The target is a CinA family protein from Ezakiella, or possibly one domain of it.

Target sequence: MDALDLICKEIVDTAIKKELTISTAESFTAGLIASSIARIPGASNVLYGGAVTYMVEAKTMFLGIPRDYINIHGVVSKNVANQMAIQIRKKTVSDFGIGTTGYAGPGEEAGHVFVSIADENKVYNLEMNLSLSRNMVRLTASKAVLKKLLSIIREV

Starting minibinder sequence: SKKMTVKEYMEEFNKLAKEAIKNAGDPKKAKEIAEKIIRVLLDFLDVVKDDKLMVRTFNVIDKLLEYPDNIEILKKAFKDQEEIGEEVLKEQ

Predicted complex (target, then binder):
Amino acid sequence: MDALDLICKEIVDTAIKKELTISTAESFTAGLIASSIARIPGASNVLYGGAVTYMVEAKTMFLGIPRDYINIHGVVSKNVANQMAIQIRKKTVSDFGIGTTGYAGPGEEAGHVFVSIADENKVYNLEMNLSLSRNMVRLTASKAVLKKLLSIIREV
Amino acid sequence: SKKMTVKEYMEEFNKLAKEAIKNAGDPKKAKEIAEKIIRVLLDFLDVVKDDKLMVRTFNVIDKLLEYPDNIEILKKAFKDQEEIGEEVLKEQ
């Protein structure tokens, strides 16, 4: 068991007790967040499901985010991450939606990522610059947003 | 649940770290104490703003999860966490 498994176990246990559901819209994490939740026994009571919107067009096709909005703000931006979280939550009628977009690497922008959580009232956003390998960027961003989610659901 | 200062988190961490070293010879107690430390560190992450310090804190949590009764690994992980706590205090 590592920190990600522990965080996800706490999320699933807490969400079951509080009758909360979670949905995901993932770009660079590409299903890692949903998969990490699904590893935990009882996840079928908590994880509604999600979408992997890896290419720009998938964000429009699956989530309804307008092409003009993406063009104006950039596909890797606070704005697009927020909309990913908002739209997946809305479409699934879940309590929380998670959105992730960013540059996992390699390249000049490697490690620059945005992760978002949307609930009924507000959107939480984390911007990070992670000097890590491609897969460690994906893993670390997943841990960070899930740790933030755990803190949020404990307050409900 | 209750928001604590960085100093208060590190005081609780230091108390539990001493207890962990004292009980390293008892695997059941070592695991129980490691679990308490991990919960303090998960809460501590709520007050960490620096991405590199966040990553280092996750690494300490991983060591506690994998090696809860290994005194050599724990001493090194606890020293790392003391340094992390000092760095977070400088951010304030």

Every structure and every effect on binding described here was computed, and none was measured.

The first variant combined the binder replacements L45Y and L65V. In the starting design, which served as the baseline, L45 in helix 2 rested against the target's K147, while L65 in helix 3 lay against the target's M1, D2 and L6. Predicted binding was much weaker, and the pair was dropped. The variant could not be placed reliably on the target. Tyrosine may have been too bulky at one site, or valine too short at the other, but the two effects could not be separated.

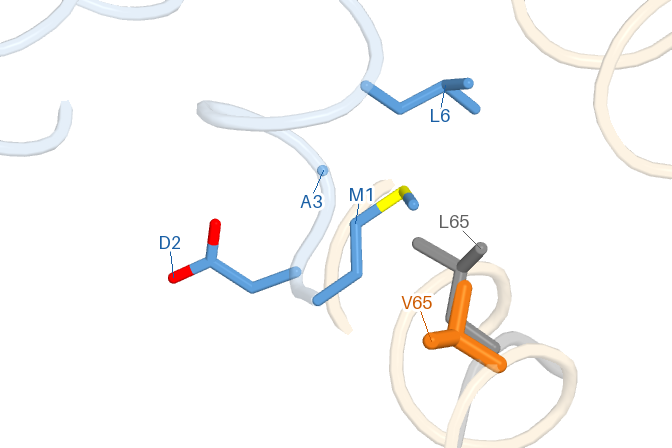
L65V near the target's M1, D2, A3 and L6, with the variant laid onto the baseline pose, the old side chain in gray, the new one in orange and target residues in blue. Only one of the repeated predictions is pictured each time, with dashes for its possible hydrogen bonds; the text counts only contacts that most of the models share.

M4L altered a loop near the binder's N-terminus, where methionine had made no lasting contact with the target. The modelled interaction got stronger, and this variant became the baseline. Leucine also stayed clear of the target, so the contacts did not explain the gain. An effect on the binder's own packing was one possibility.

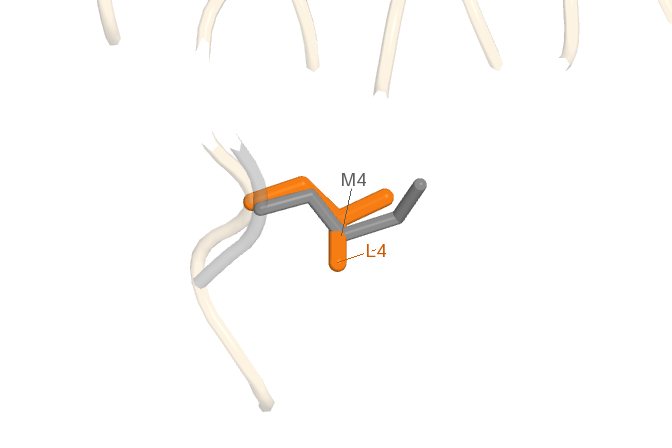
M4L, with no target residue near enough to be drawn.

Next came E66L in binder helix 3 and E82T in helix 4, replacing two glutamates that had not engaged the target. The pair was predicted to be harmless but brought no benefit, so it was not kept. L66 only grazed the target's M1, T82 touched nothing on the target, and the binder's M54 picked up a contact with the target's M128. These additions were apparently too marginal to matter.

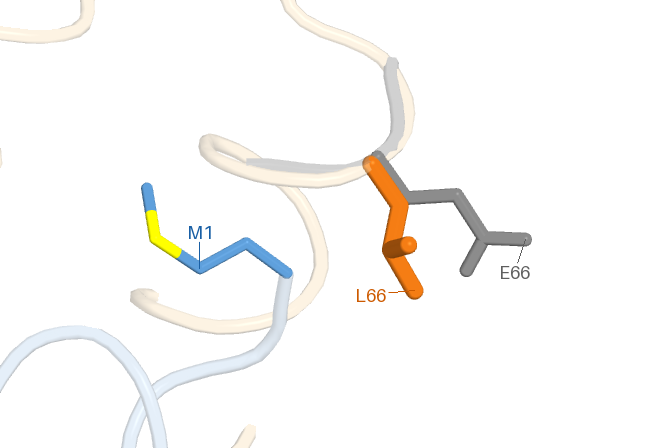
E66L beside the target's M1.

E66L was then paired with E35I in binder helix 2, where the glutamate likewise had no regular partner on the target. This variant underperformed the baseline in silico and was discarded. Neither new side chain settled against the target, although the binder's I38 gained contact with the target's L6, its L65 reached the target's A3, and its D43 formed a salt bridge with the target's R154. Extra contacts evidently did not guarantee a better prediction, and they left this decline unexplained.

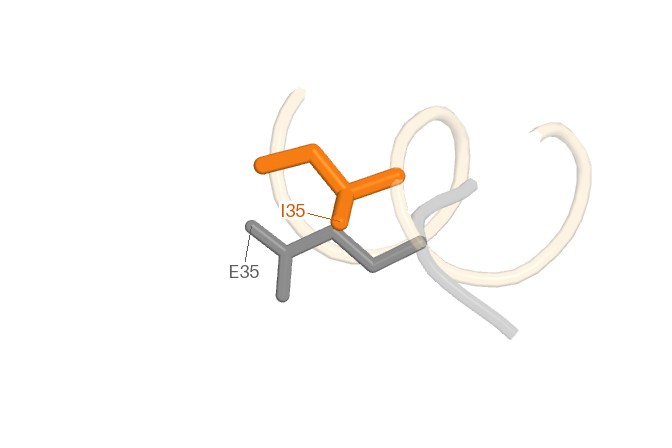
E35I, shown without target residues because none lies close by.

Another variant brought together K3R, F58V and D62S. The binder's loop residue K3 had only brushed the target's E155. In helix 3, F58 had leaned on the target's I7 and K143, and D62 had hydrogen-bonded to the backbone of the target's A3. The modelled interaction got far weaker, and the baseline stood. The binder adopted a different pose, with R3 off the target, V58 against the target's A144, and S62 touching the target's L132 and T140 and hydrogen-bonding to the latter. Giving up an aromatic ring and a backbone hydrogen bond together plausibly loosened the original arrangement, though no single replacement could be blamed.

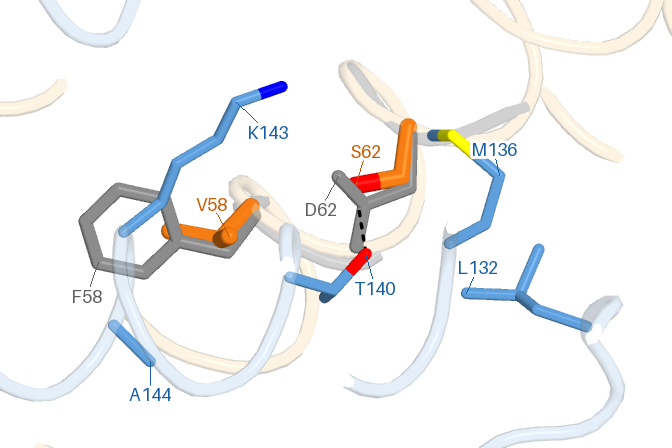
F58V and D62S among the target's L132, M136, T140, K143 and A144, with the old binder laid onto the new pose.

E35I was also tried alone, again removing a binder glutamate that had no persistent target contact. It was predicted to be harmful and was not carried forward. I35 stayed off the target, and the only new contact joined the binder's M54 to the target's M128. This replacement could therefore have accounted for the earlier decline alongside E66L. A likely reason was that a charged, helix-friendly residue suited the site better than a greasy, beta-branched one.

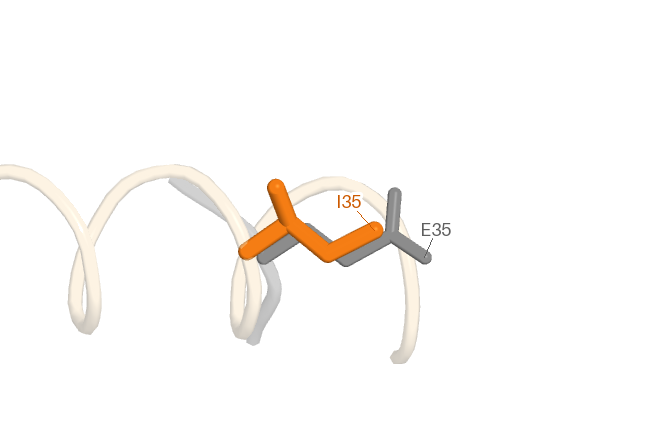
E35I, with no target residue within drawing range.

The following variant joined E35I to T5N in the binder's N-terminal loop. Neither original residue had a firm contact with the target. Predicted binding was weaker, so both were left behind. The new side chains made no target contacts either. The binder's M54 and V55 gained contacts with the target's M128 and L132, respectively, while its F58 lost the target's I7. Asparagine evidently did not offset the apparent cost of isoleucine.

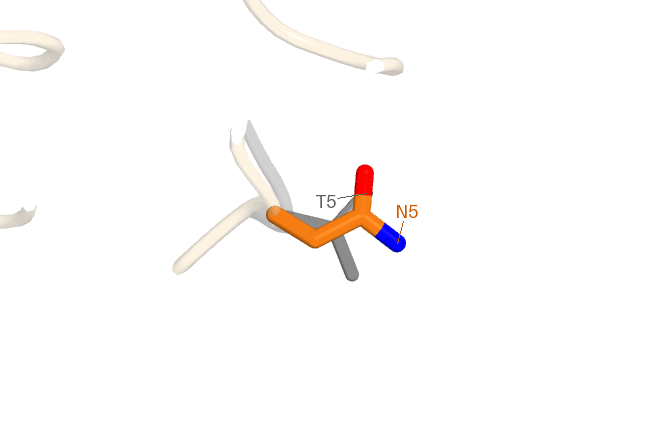
T5N, with no target residue close enough to appear.

D43Y, D46T and L65N were introduced together. In binder helix 2, D43 had no stable target partner, but D46 formed a salt bridge with the target's K147 and a hydrogen bond with its S151. The binder's L65 covered the target's M1, D2 and L6. The variant underperformed badly in silico and was rejected. In a changed pose, Y43 and T46 made no lasting contact, and N65 just skimmed the target's M136. Threonine lacks aspartate's charge and asparagine lacks leucine's hydrophobic surface, so the combination probably undermined both helices' hold at once.

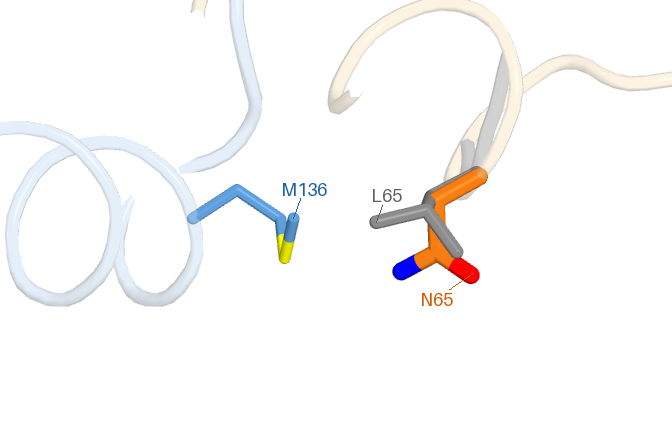
L65N near the target's M136, with the old binder laid onto the new pose.

A17S added a hydroxyl group in binder helix 1, at an alanine that did not meet the target. Predicted binding was essentially unchanged, and alanine was retained. S17 remained outside the interface. The binder's R39 no longer sat close to the target's R154, but easing that potential repulsion between positive charges brought no evident reward.

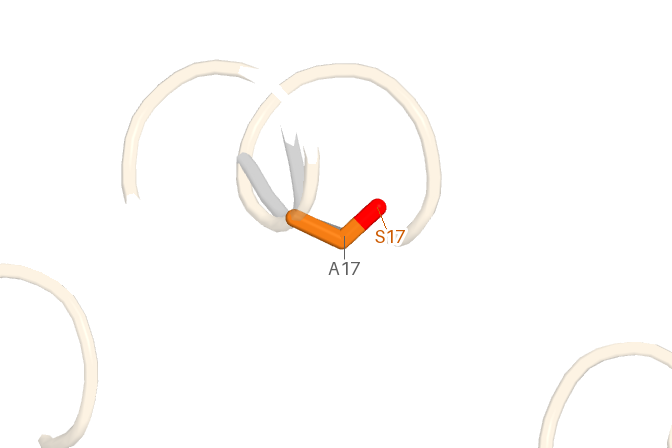
A17S, with no target residue near enough to show.

F13V shrank another helix 1 side chain that had no contact with the target. The modelled interaction held steady, and the baseline stayed as it was. Valine did not reach the target either, which suggested that the interface depended little on the ring at this position.

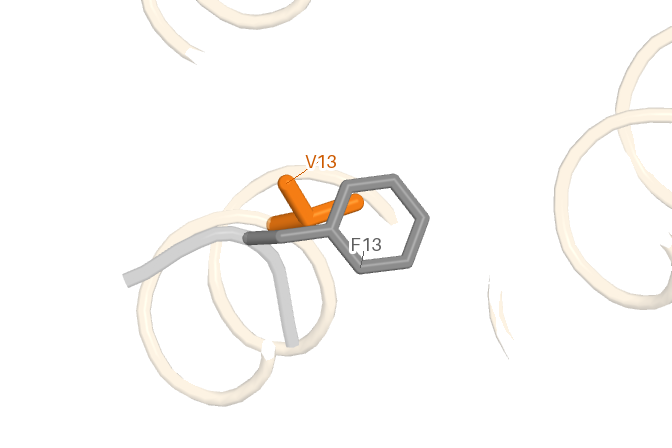
F13V, drawn without target residues because none is nearby.

R39E and L42H both fell in binder helix 2. R39 had formed a salt bridge with the target's E10 while lying near the target's R154. L42 had nestled against the target's I7 and K147, with a backbone hydrogen bond to K147 as well. The pair was predicted to be harmful and was set aside. The pose changed, leaving E39 without a partner and H42 against the target's A3. Charge reversal would be expected to repel the target's E10, and histidine is a polar substitute for leucine on a hydrophobic patch. Either could have displaced the helix.

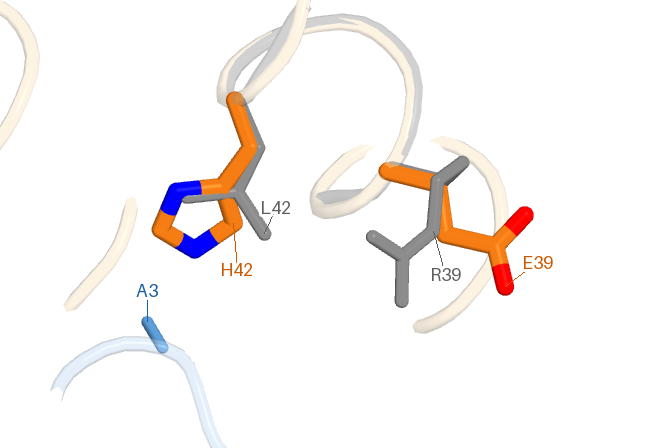
L42H and R39E with the target's A3, the old binder being laid onto the new pose.

L64I was then combined with E66L in binder helix 3, where neither original residue held on to the target. This variant outperformed the baseline in silico and took its place. I64 made no target contact, but L66 now lay against the target's D2. The binder's M54 gained the target's M128, its F58 exchanged the target's I7 for A144, and its D62 came near the like-charged target residue D2. Because E66L had not helped in its earlier pairings, I64 may have adjusted how the helix sat, although neither replacement was tested alone.

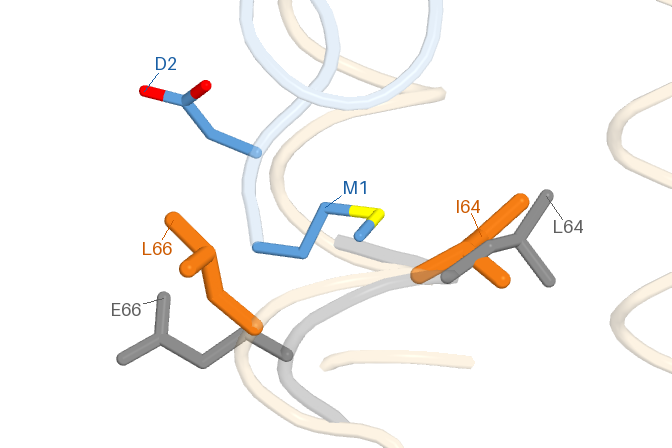
E66L and L64I, with the target's M1 and D2.

F58W enlarged the binder ring that now rested on the target's K143 and A144. Predicted binding was far weaker, and phenylalanine stayed. Tryptophan spread across the target's A3, I7, K143 and K147, and the binder's M54 and V55 gained the target's T140 and L132, respectively. However, three contacts disappeared: binder L45 with target K147, binder M54 with target A144, and binder I61 with target A3. The larger ring probably acted as a wedge, gaining surface at its neighbors' expense.

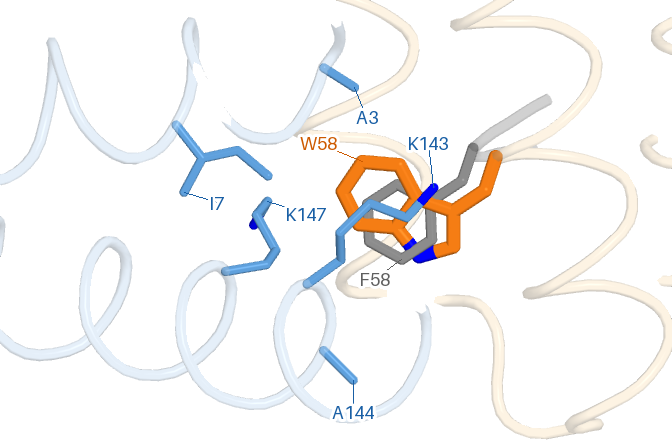
F58W among the target's A3, I7, K143, A144 and K147.

K18A and I38V trimmed two binder side chains. K18 in helix 1 had stood apart from the target, and I38 in helix 2 had only glanced the target's L6. The pair was predicted to be harmless, without any advantage, and was not adopted. A18 stayed away from the interface, while V38 settled against the target's L6 and the binder's V55 reached the target's L132. Meanwhile, the binder's L65 and L66 lost contact with the target's A3 and D2, respectively, so gains and losses may have cancelled.

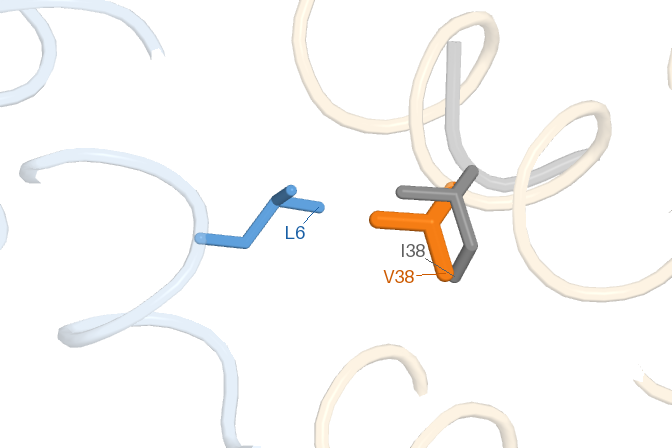
I38V beside the target's L6.

K31E reversed a charge in binder helix 2, at a lysine with no sustained target contact. The variant performed about as well as the baseline in silico and was not kept. Glutamate found no partner on the target either, so the charge here seemed to matter little.

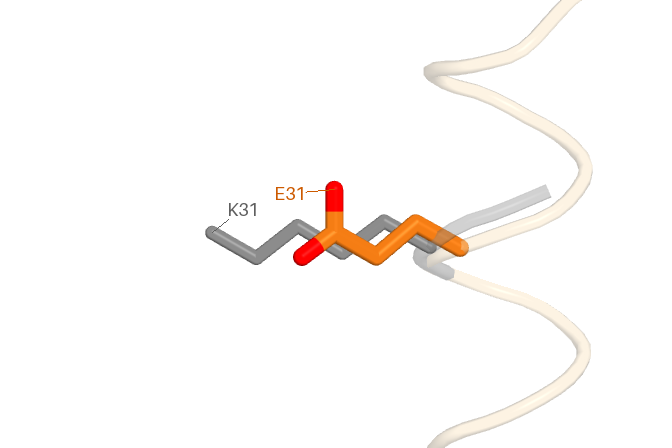
K31E, with no target residue close enough to draw.

F13V, I38V and I61A made three binder side chains smaller at once. F13 had been away from the target, I38 had lightly touched the target's L6, and I61 in helix 3 had pressed against the target's A3. The modelled interaction got stronger, and all three were carried forward. V13 remained off the target, V38 lay against the target's L6, and A61 kept only faint contact with the target's A3. The binder's E35, R39 and V55 gained contacts with the target's M1, L6 and L132, respectively, and R39 was no longer close to the target's R154. Less bulk may have let the helices seat more snugly. F13V and I38V had not helped in earlier variants, which pointed toward I61A or the combination, but I61A was never isolated.

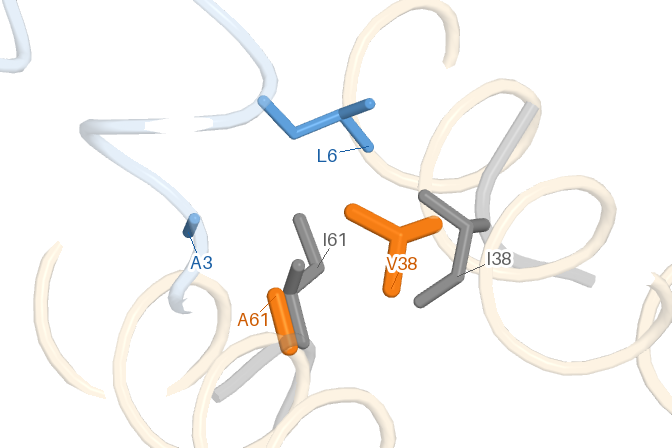
I38V and I61A, with the target's A3 and L6.

That variant was the best overall. It carried M4L, F13V, I38V, I61A, L64I and E66L, had a confidently modelled interface, and far outperformed the starting design in silico.

Final minibinder sequence: SKKLTVKEYMEEVNKLAKEAIKNAGDPKKAKEIAEKIVRVLLDFLDVVKDDKLMVRTFNVADKILLYPDNIEILKKAFKDQEEIGEEVLKEQ

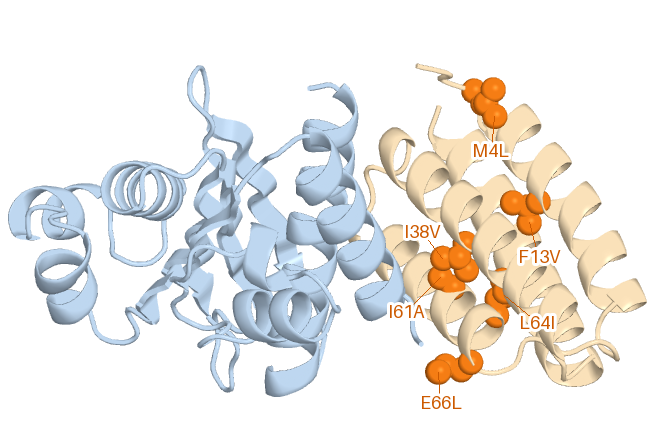
The whole final complex, with the target in pale blue, the binder in pale orange and the side chains that differ from the start as orange spheres.

Overall, the predictions favored a binder that met this target with helices 2 and 3, using well-fitted hydrophobic side chains flanked by charged ones. On helix 2, binder L42 covered the target's I7 and K147, with L45 also against K147. A positive residue at binder position 39 paired with the target's E10, and an aspartate at 46 engaged the target's K147 and S151. On helix 3, binder F58 rested on the target's K143 and A144, L65 covered the target's D2, A3 and L6, and L66 added contact with D2. Binder D62 bonded to the backbone of the target's A3 and formed a salt bridge with its K143. The binder's D51, M54 and V55 reached the target's stretch from M128 to L132, although they were never varied.

The predictions also favored, in combination, small hydrophobic residues at binder positions 38 and 61, facing the target's L6 and A3. The clearest things to avoid were tryptophan at binder position 58 and isoleucine at 35, each predicted to be harmful on its own. Variants that stripped the charge or the hydrophobic bulk from positions 39, 42, 46, 58, 62 or 65 also lost predicted binding strength, though always with several replacements at once, so the evidence favored preserving those side chains as a set.